# Substitutions in a minibinder against a bacterial SGNH esterase domain

The target was a bacterial SGNH hydrolase-type esterase domain-containing protein.

Target sequence: MTLKIKSGQTVLFIGDSITDCGRRAAERPLGNGYAKLFHDLLTVREPEKKVNIINKGIGGDTVIGLQRRWTDDVLFHKPDWLSIKIGINDLHMTLRQNADPIPPELFREAYNDILSRTKSALPKCEILLIEPFYISLEKNAHSFRKSVLDLLPEYIAVIREMNRKYKTRLLKTHEMFQKLLKYHDADTFCPEPVHPYLSGHLAIAEAVYSALSK

Starting binder sequence: MRRRRRRVKVRVRFYDEDGEKVAEEEHDLTEKDYRKFLELYEEGLAQSVSYLIGFPVFDAVSVEAEVLSVS

Predicted complex (target, then binder):
């Protein structure tokens, strides 16, 4: 499987803690998660390609946070390929009735804004949207984890709407993990449903590699 | 004593980059989840701890905890 990315091009990953993974601290510049694993896969599979990979993940971030920093962290870099993974924090803030909730309608408006601005400023940029995931099979209606699972489809639906509107690539990572959970317990992939171990990050990196090869 | 069903009650405090406490919660954890908590805590992964207990704290950079009871 061969990436569509060409030598000399720039790939930018933006998102939250799952993307950050220490890229701002001890694991500079790419973190120790799926963005780093993507780099390593590219290095060993297609060693002739010279690709710039930028990680702009920020732990705890939301689509509103992305919106606020979009010019400086994305458009300034003029990426040829842009990967966006956001939504799980927006959902959690809304579920907990945080002071700054981001319900699905606000999530849609802000997500649409950053995509519209990207298409206007960088019309040739290839965009990958990565859906939020929650690595849990919780069924107890009174549990917090079930509440997350029940709300997650509304945020996924917004991203699928954006995928159709802007004709982007899409990764259905929640479905990917739900399929893996048919064979392995959640503890194989994560200590809690949001932040994967290396095994879960590898699954994301392989999916990204595949999506950028089509 | 119920060996298979032992639970650990913890008090968890989250602090921001300025050292200010931004959240405090009490949670009952299974022994399995308490072991996961300790692993994340040892790694300094305050946000992941907050997601483990189902109480996300987005601006947390550190976490402190104490065991309140074991039942």
């Amino acid at each position: 499987m061969t990436l569509k990315i060409k030598s000399g091009q720039t790939v930018l990953f933006i998102g939250d803690s799952i993307t950050d993974c220490g890229r701002r601290a001890a694991e500079r510049p790419l973190g120790n998660g799926y963005a780093k694993l993507f780099h390593d896969l590219l290095t060993v599979r297609e060693p002739e390609k010279k690709v710039n990979i930028i990680n702009k993940g920020i732990g705890g971030d939301t689509v509103i946070g992305l919106q606020r920093r979009w010019t400086d962290d994305v458009l300034f870099h003029k990426p040829d390929w842009l990967s966006i993974k956001i939504g799980i924090n927006d959902l959690h803030m809304t579920l907990r009735q945080n002071a700054d909730p981001i319900p699905p309608e606000l999530f849609r408006e802000a997500y649409n804004d950053i995509l519209s601005r990207t298409k206007s400023a960088l019309p040739k940029c290839e965009i990958l949207l990565i859906e939020p995931f929650y690595i849990s099979l919780e069924k107890n209606a009174h549990s917090f984890r079930k509440s997350v699972l029940d709300l997650l489809p509304e945020y996924i639906a917004v991203i699928r709407e954006m995928n159709r509107k802007y004709k982007t690539r899409l990764l259905k990572t929640h479905e990917m993990f739900q399929k893996l959970l048919k064979y392995h317990d959640a503890d194989t992939f994560c200590p809690e449903p949001v932040h994967p171990y290396l095994s879960g990050h590898l699954a994301i990196a392989e999916a990204v590699y595949s999506a950028l090869s089509k | 004593m119920r060996r298979r069903r032992r639970r650990v009650k913890v008090r968890v405090r989250f602090y921001d980059e300025d050292g200010e406490k931004v959240a405090e919660e009490e949670h009952d954890l299974t022994e399995k989840d308490y072991r996961k908590f300790l692993e994340l805590y040892e790694e300094g992964l305050a946000q992941s701890v907050s997601y483990l207990i189902g109480f996300p704290v987005f601006d947390a950079v550190s976490v402190e905890a104490e065991v309140l009871s074991v039942s």

Every structure and binding outcome described here was computed, and nothing was measured in the laboratory.

## K36W and Y51L

The first mutant changed two binder residues. Lys36, in helix 1, formed a salt bridge with target Asp187 and lay against Pro191, hydrogen bonding to its backbone. Tyr51, in helix 2, hydrogen bonded to target Asn89 and touched His92, Glu192, Val194 and His195.

Predicted binding was weaker, so the starting sequence remained the working design. The mutant could not be placed reliably on the target. Losing the lysine's charge pairing may have contributed, but the two substitutions could not be judged separately.

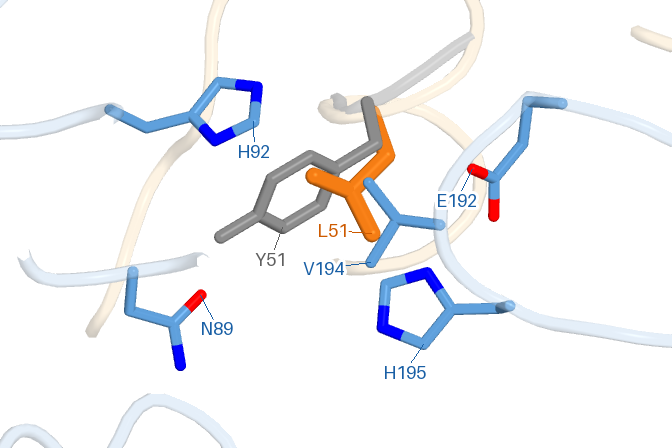
Y51L laid onto the earlier design's pose, with the old side chain in gray, the new one in orange, and target Asn89, His92, Glu192, Val194 and His195 in blue. In every panel, a dashed line is a polar contact in that particular model; a bond that most other predictions lack is treated as absent in the text.

## Y51I

Binder Tyr51 alone became isoleucine, removing the phenol group from among target Asn89, His92, Glu192, Val194 and His195. This mutant was predicted to bind more tightly and became the working design.

Ile51 kept only the contacts with target Glu192 and Val194, while binder Ser48 gained a hydrogen bond to target His195. A compact, branched hydrophobic side chain probably let helix 2 settle better, outweighing the lost bond to Asn89.

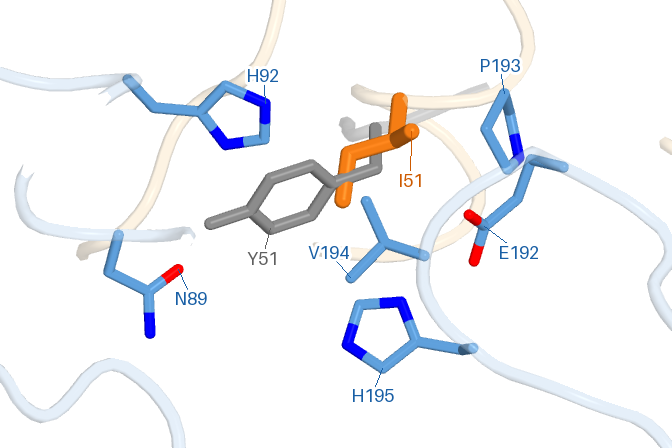
Y51I with target Asn89, His92, Glu192, Pro193, Val194 and His195.

## I51R

Arginine replaced binder Ile51, which rested against target Glu192 and Val194. The substitution was predicted to diminish binding greatly, and isoleucine stayed. No dependable binding arrangement emerged. Although the nearby glutamate offered an opposite charge, a long, charged side chain was probably too costly to bury beside Val194.

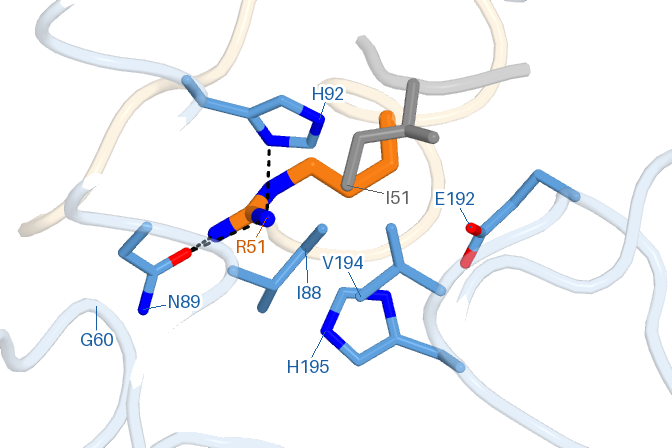
I51R with target residues including Asn89, His92, Glu192 and Val194.

## F55I

Phe55, in the binder's loop after helix 2, leaned on target Arg96 and was changed to isoleucine. Predicted binding was essentially unchanged, and the working design kept phenylalanine. Ile55 also lay against Arg96, suggesting that this contact did not need an aromatic ring.

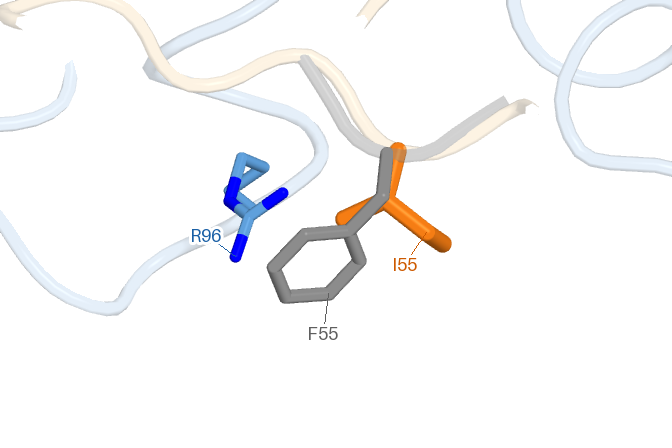
F55I beside target Arg96.

## L40D

Binder Leu40, in helix 1, sat against target Pro191 and was replaced by aspartate. The mutant underperformed badly in silico and was discarded. Its position on the target was uncertain. The likely cause was the exchange of a nonpolar partner for the proline ring with a carboxylate, which is expensive to strip of water without a polar group to receive it.

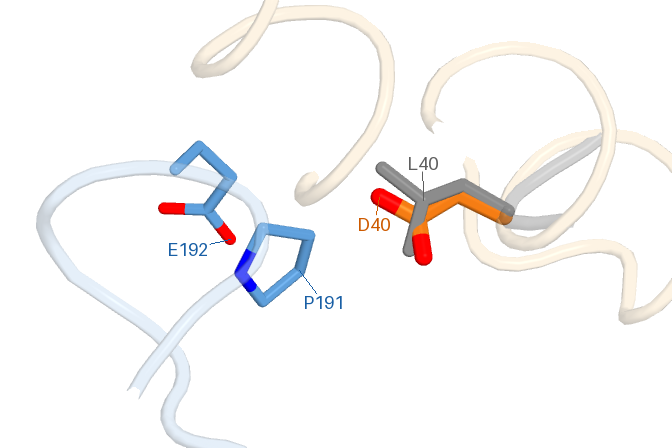
L40D laid onto the earlier design's pose, with target Pro191 and Glu192.

## I51W and F55Y

Tryptophan replaced binder Ile51, which touched target Glu192 and Val194, and tyrosine replaced binder Phe55, which touched target Arg96. The pair was predicted to bind more weakly, and neither substitution was kept.

The modelled complex was too uncertain to assign contacts. Crowding by the large indole was a plausible explanation, given the earlier gain from shrinking Tyr51 to isoleucine, although an effect of F55Y could not be excluded.

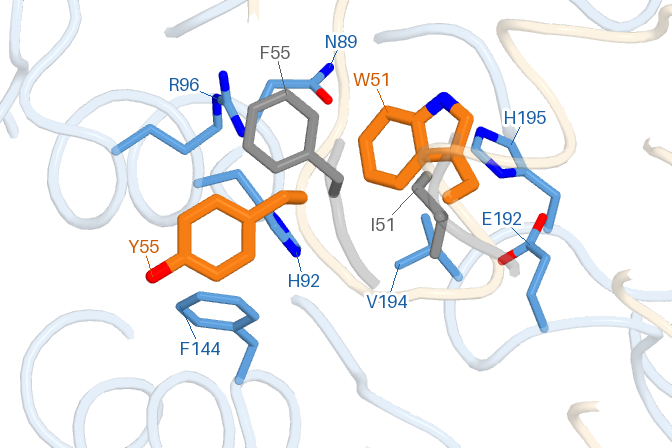
I51W and F55Y with target residues including His92, Arg96, Phe144, Glu192 and Val194.

## F55D

Binder Phe55, still lying against target Arg96, was changed to aspartate. This made little difference to predicted binding and was not carried forward. Asp55 touched Arg96 but formed no salt bridge with it. With aromatic, aliphatic and acidic residues performing alike, the side chain at position 55 appeared to matter little.

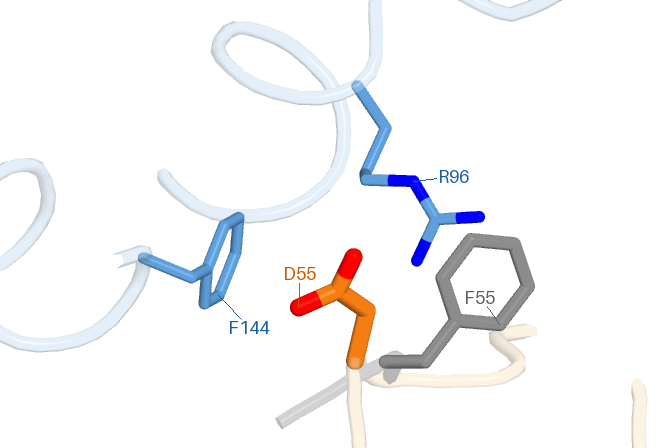
F55D with target Arg96 and Phe144.

## P56Q

Glutamine replaced Pro56 in the binder's loop. The proline nestled against target His92 and Phe144, and its backbone hydrogen bonded to Arg96. Predicted binding was weaker, so proline was retained.

Gln56 hydrogen bonded to His92 but gave up Phe144 and Arg96. Elsewhere, binder Glu39 lost a hydrogen bond to target Tyr197, and binder Leu52 came away from target Glu192. Proline restricts its own backbone, and it probably held the loop in a shape that glutamine could not maintain.

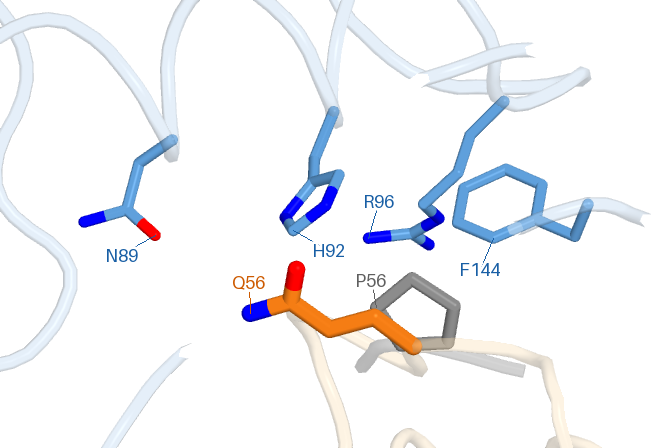
P56Q with target Asn89, His92, Arg96 and Phe144.

## K32R

Lys32, in the binder's helix 1, formed a salt bridge with target Asp187 and was exchanged for arginine. The mutant performed about as well as the working design in silico, and lysine stayed. Arg32 made no persistent contact with the target. The bridge therefore seemed dispensable, perhaps because binder Lys36 also paired with Asp187.

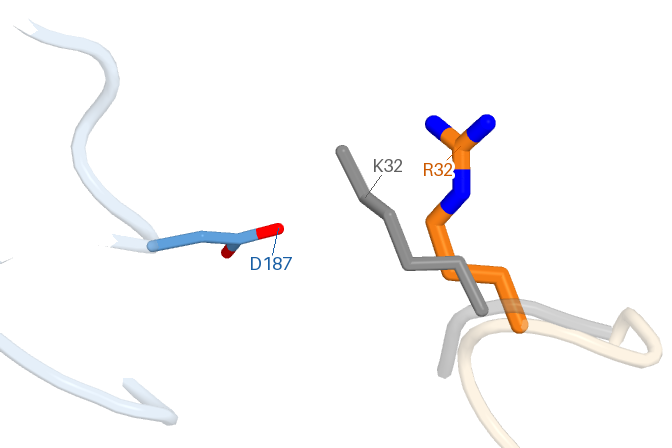
K32R near target Asp187.

## F58P

Proline replaced Phe58 in the binder's loop. In the working design, this phenylalanine was in steady contact only with target Met93. Predicted binding was much stronger, and the mutant became the working design.

Pro58 reached target Gly60 and Asn89 as well as Met93. Binder Gln47 gained a hydrogen bond to target Ser17, and binder Pro56 now rested against target Arg96. In exchange, binder Lys36 and Leu52 lost their packing against target Pro191 and Glu192, respectively, and binder Glu39 lost its bond to target Tyr197. The small, rigid ring probably stiffened the loop and let it fit more closely, which seemed to be worth more than the contacts surrendered.

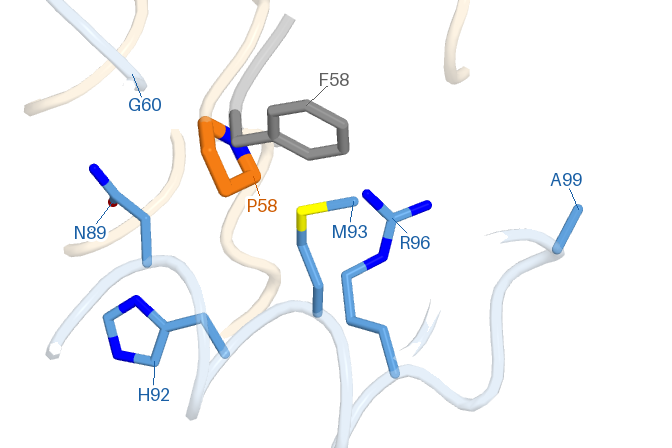
F58P with target residues including Gly60, Asn89, His92 and Met93.

## G54N

Binder Gly54, a loop residue that only grazed target Phe144, became asparagine. The substitution was predicted to boost binding and was carried forward.

Asn54 lay against target Phe144 and Arg145 and hydrogen bonded to the arginine. Binder Leu52 added a backbone hydrogen bond to Arg145 and regained its contact with target Glu192. A short polar side chain apparently engaged a patch that glycine had left largely unused, and an amide is well suited to accepting a hydrogen bond from arginine.

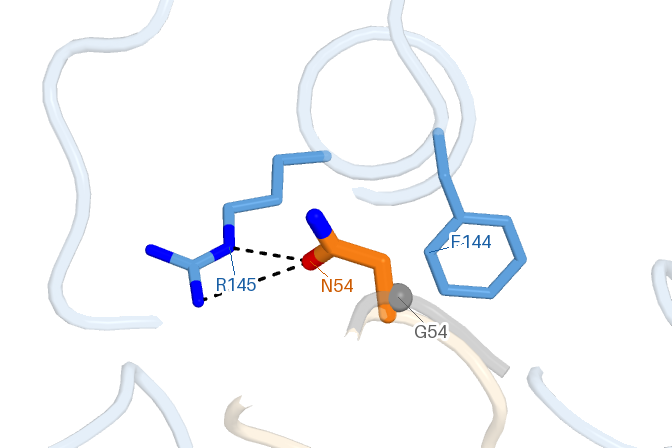
G54N with target Phe144 and Arg145.

## V22Q

Glutamine replaced Val22, which sat in the binder's strand 2 and made only glancing contact with target Arg96. Predicted binding stayed about level, and valine was retained. Gln22 found no lasting partner on the target, consistent with a position at the fringe of the interface.

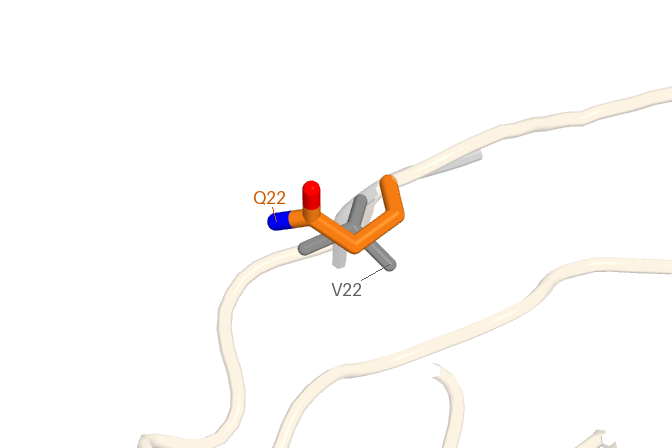
V22Q, with no target residue close enough to be drawn.

## E39F

Binder Glu39, in helix 1, by now only brushed target Tyr197 and was changed to phenylalanine. There was no appreciable change in predicted binding, so the working design kept glutamate. Phe39 did not settle against the tyrosine or any other target residue, so the exchange probably cost little and added little.

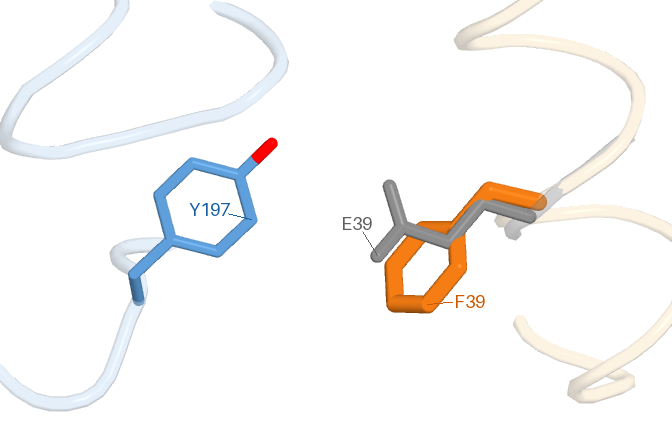
E39F near target Tyr197.

## Q47Y and V57D

Tyrosine replaced Gln47 in the binder's helix 2, and aspartate replaced Val57 in its loop. Gln47 hydrogen bonded to target Ser17 and the backbone of Gly60 while lying against Gly59, whereas Val57 scarcely reached target Arg96. The mutant was predicted to bind far more weakly and was dropped.

The prediction gave no trustworthy complex. A bulky ring may have been unable to reproduce glutamine's bonds so close to the target backbone, but the new charge in the loop could also have been responsible.

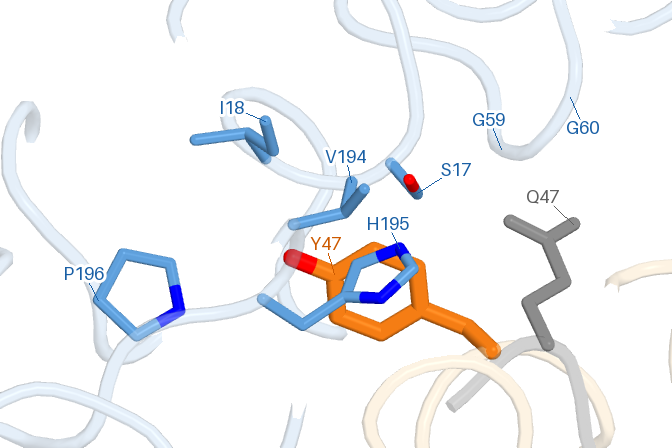
Q47Y laid onto the earlier design's pose, with target residues including Ser17, Gly59, Gly60 and His195.

## H27A and Q47E

Binder His27, in strand 2, had no regular contact with the target and became alanine. Binder Gln47, which engaged target Ser17, Gly59 and Gly60, became glutamate. This mutant outperformed the working design in silico and replaced it.

Ala27 likewise stayed clear of the target. Glu47 kept the hydrogen bond to Ser17 and traded the glycine contacts for packing against target His195. A carboxylate of glutamine's size may have suited the serine hydroxyl and the nearby histidine. That made Q47E the more obvious candidate, but neither substitution was tested alone, so the gain belonged to the pair.

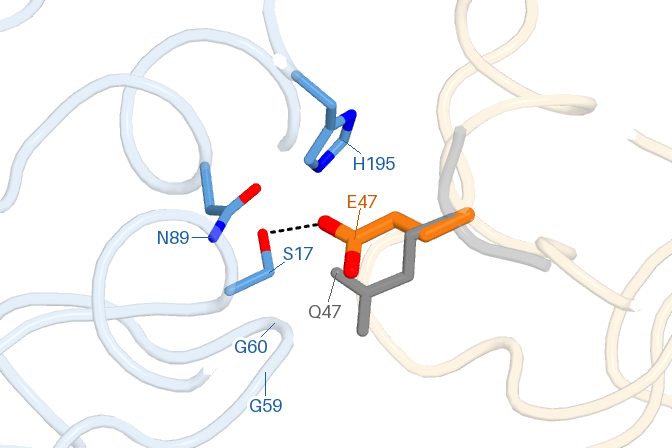
Q47E with target Ser17, Gly59, Gly60, Asn89 and His195.

## P56Y

Tyrosine replaced binder Pro56, which touched target His92 and Phe144 and bonded through its backbone to Arg96. Predicted binding was far weaker, and proline stayed.

Tyr56 lay against target His92 and Met93, without the Phe144 and Arg96 interactions. Binder Pro58 also lost target Gly60 and Asn89, and binder Lys36 lost its hydrogen bond to the backbone of target Pro191. As with glutamine, the effects spread beyond the substituted residue, suggesting that Pro56 helped to seat the binder as a whole.

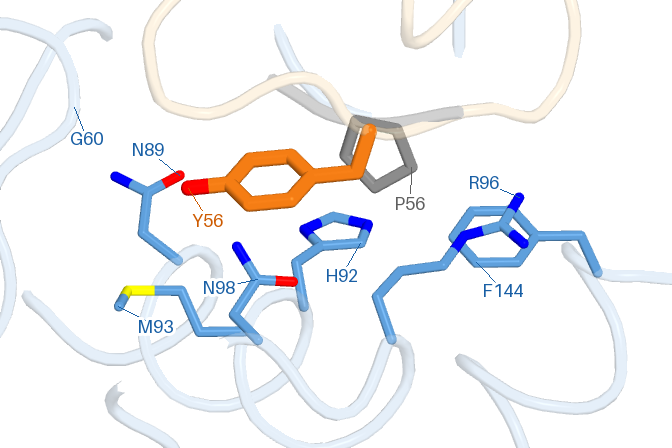
P56Y with target residues including His92, Met93, Arg96 and Phe144.

## P56D and P58A

Aspartate replaced binder Pro56, the partner of target His92, Arg96 and Phe144, and alanine replaced binder Pro58, which rested on target Gly60 and Asn89. Together they were predicted to diminish binding sharply, and the working design was left as it was.

Asp56 still touched His92 and Phe144 and hydrogen bonded to the histidine, but the backbone bond to Arg96 was gone. Ala58 had no stable contact, and binder Glu47 lost its bond to target Ser17. Removing both prolines probably loosened the loop, though the share owed to each was unresolved.

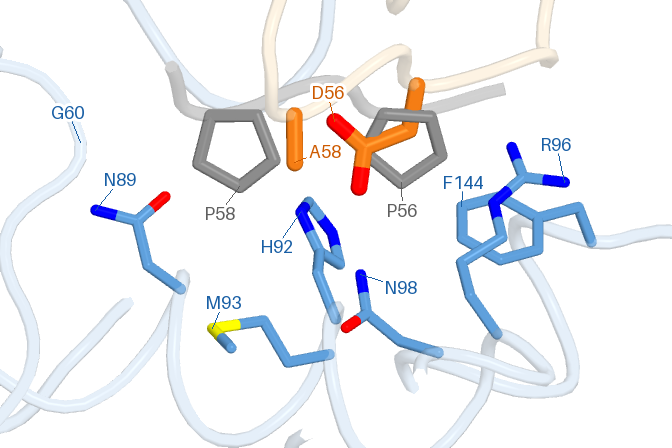
P56D and P58A with target residues including Gly60, Asn89, His92, Arg96 and Phe144.

## The final design and what the target favored

The best design carried H27A, Q47E, Y51I, G54N and F58P. It was predicted to bind much more tightly than the starting sequence, and its interface was modelled with confidence.

Final binder sequence: MRRRRRRVKVRVRFYDEDGEKVAEEEADLTEKDYRKFLELYEEGLAESVSILINFPVPDAVSVEAEVLSVS

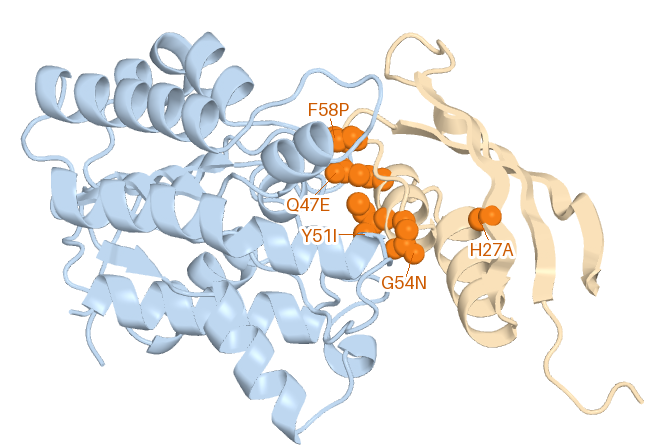
The whole final complex, with the target in pale blue, the binder in pale orange and the side chains that differ from the start as orange spheres.

In the binder's helix 1, the predictions favored a nonpolar Leu40 against target Pro191. Binder Lys36 paired with target Asp187 and the Pro191 backbone, although it was never changed alone. In helix 2 they favored a compact hydrophobic Ile51 against target Glu192 and Val194, and a slender hydrogen bond acceptor at position 47 facing target Ser17, with glutamate in the best design. Binder Ser48 and Leu52 also engaged target Glu192 but were not varied.

In the binder's loop, the predictions favored small, rigid residues alongside a polar one: Pro56 against target His92 and Phe144 with its backbone bonded to Arg96, Pro58 against target Gly60 and Asn89, and Asn54 hydrogen bonded to target Arg145.

They argued against aspartate at binder position 40, arginine at 51 and replacing Pro56. Large aromatic residues at 47 and 51 also looked unfavorable, though much of that evidence came from double mutants. The single substitutions tried at 22, 32, 39 and 55 left predicted binding about where it was.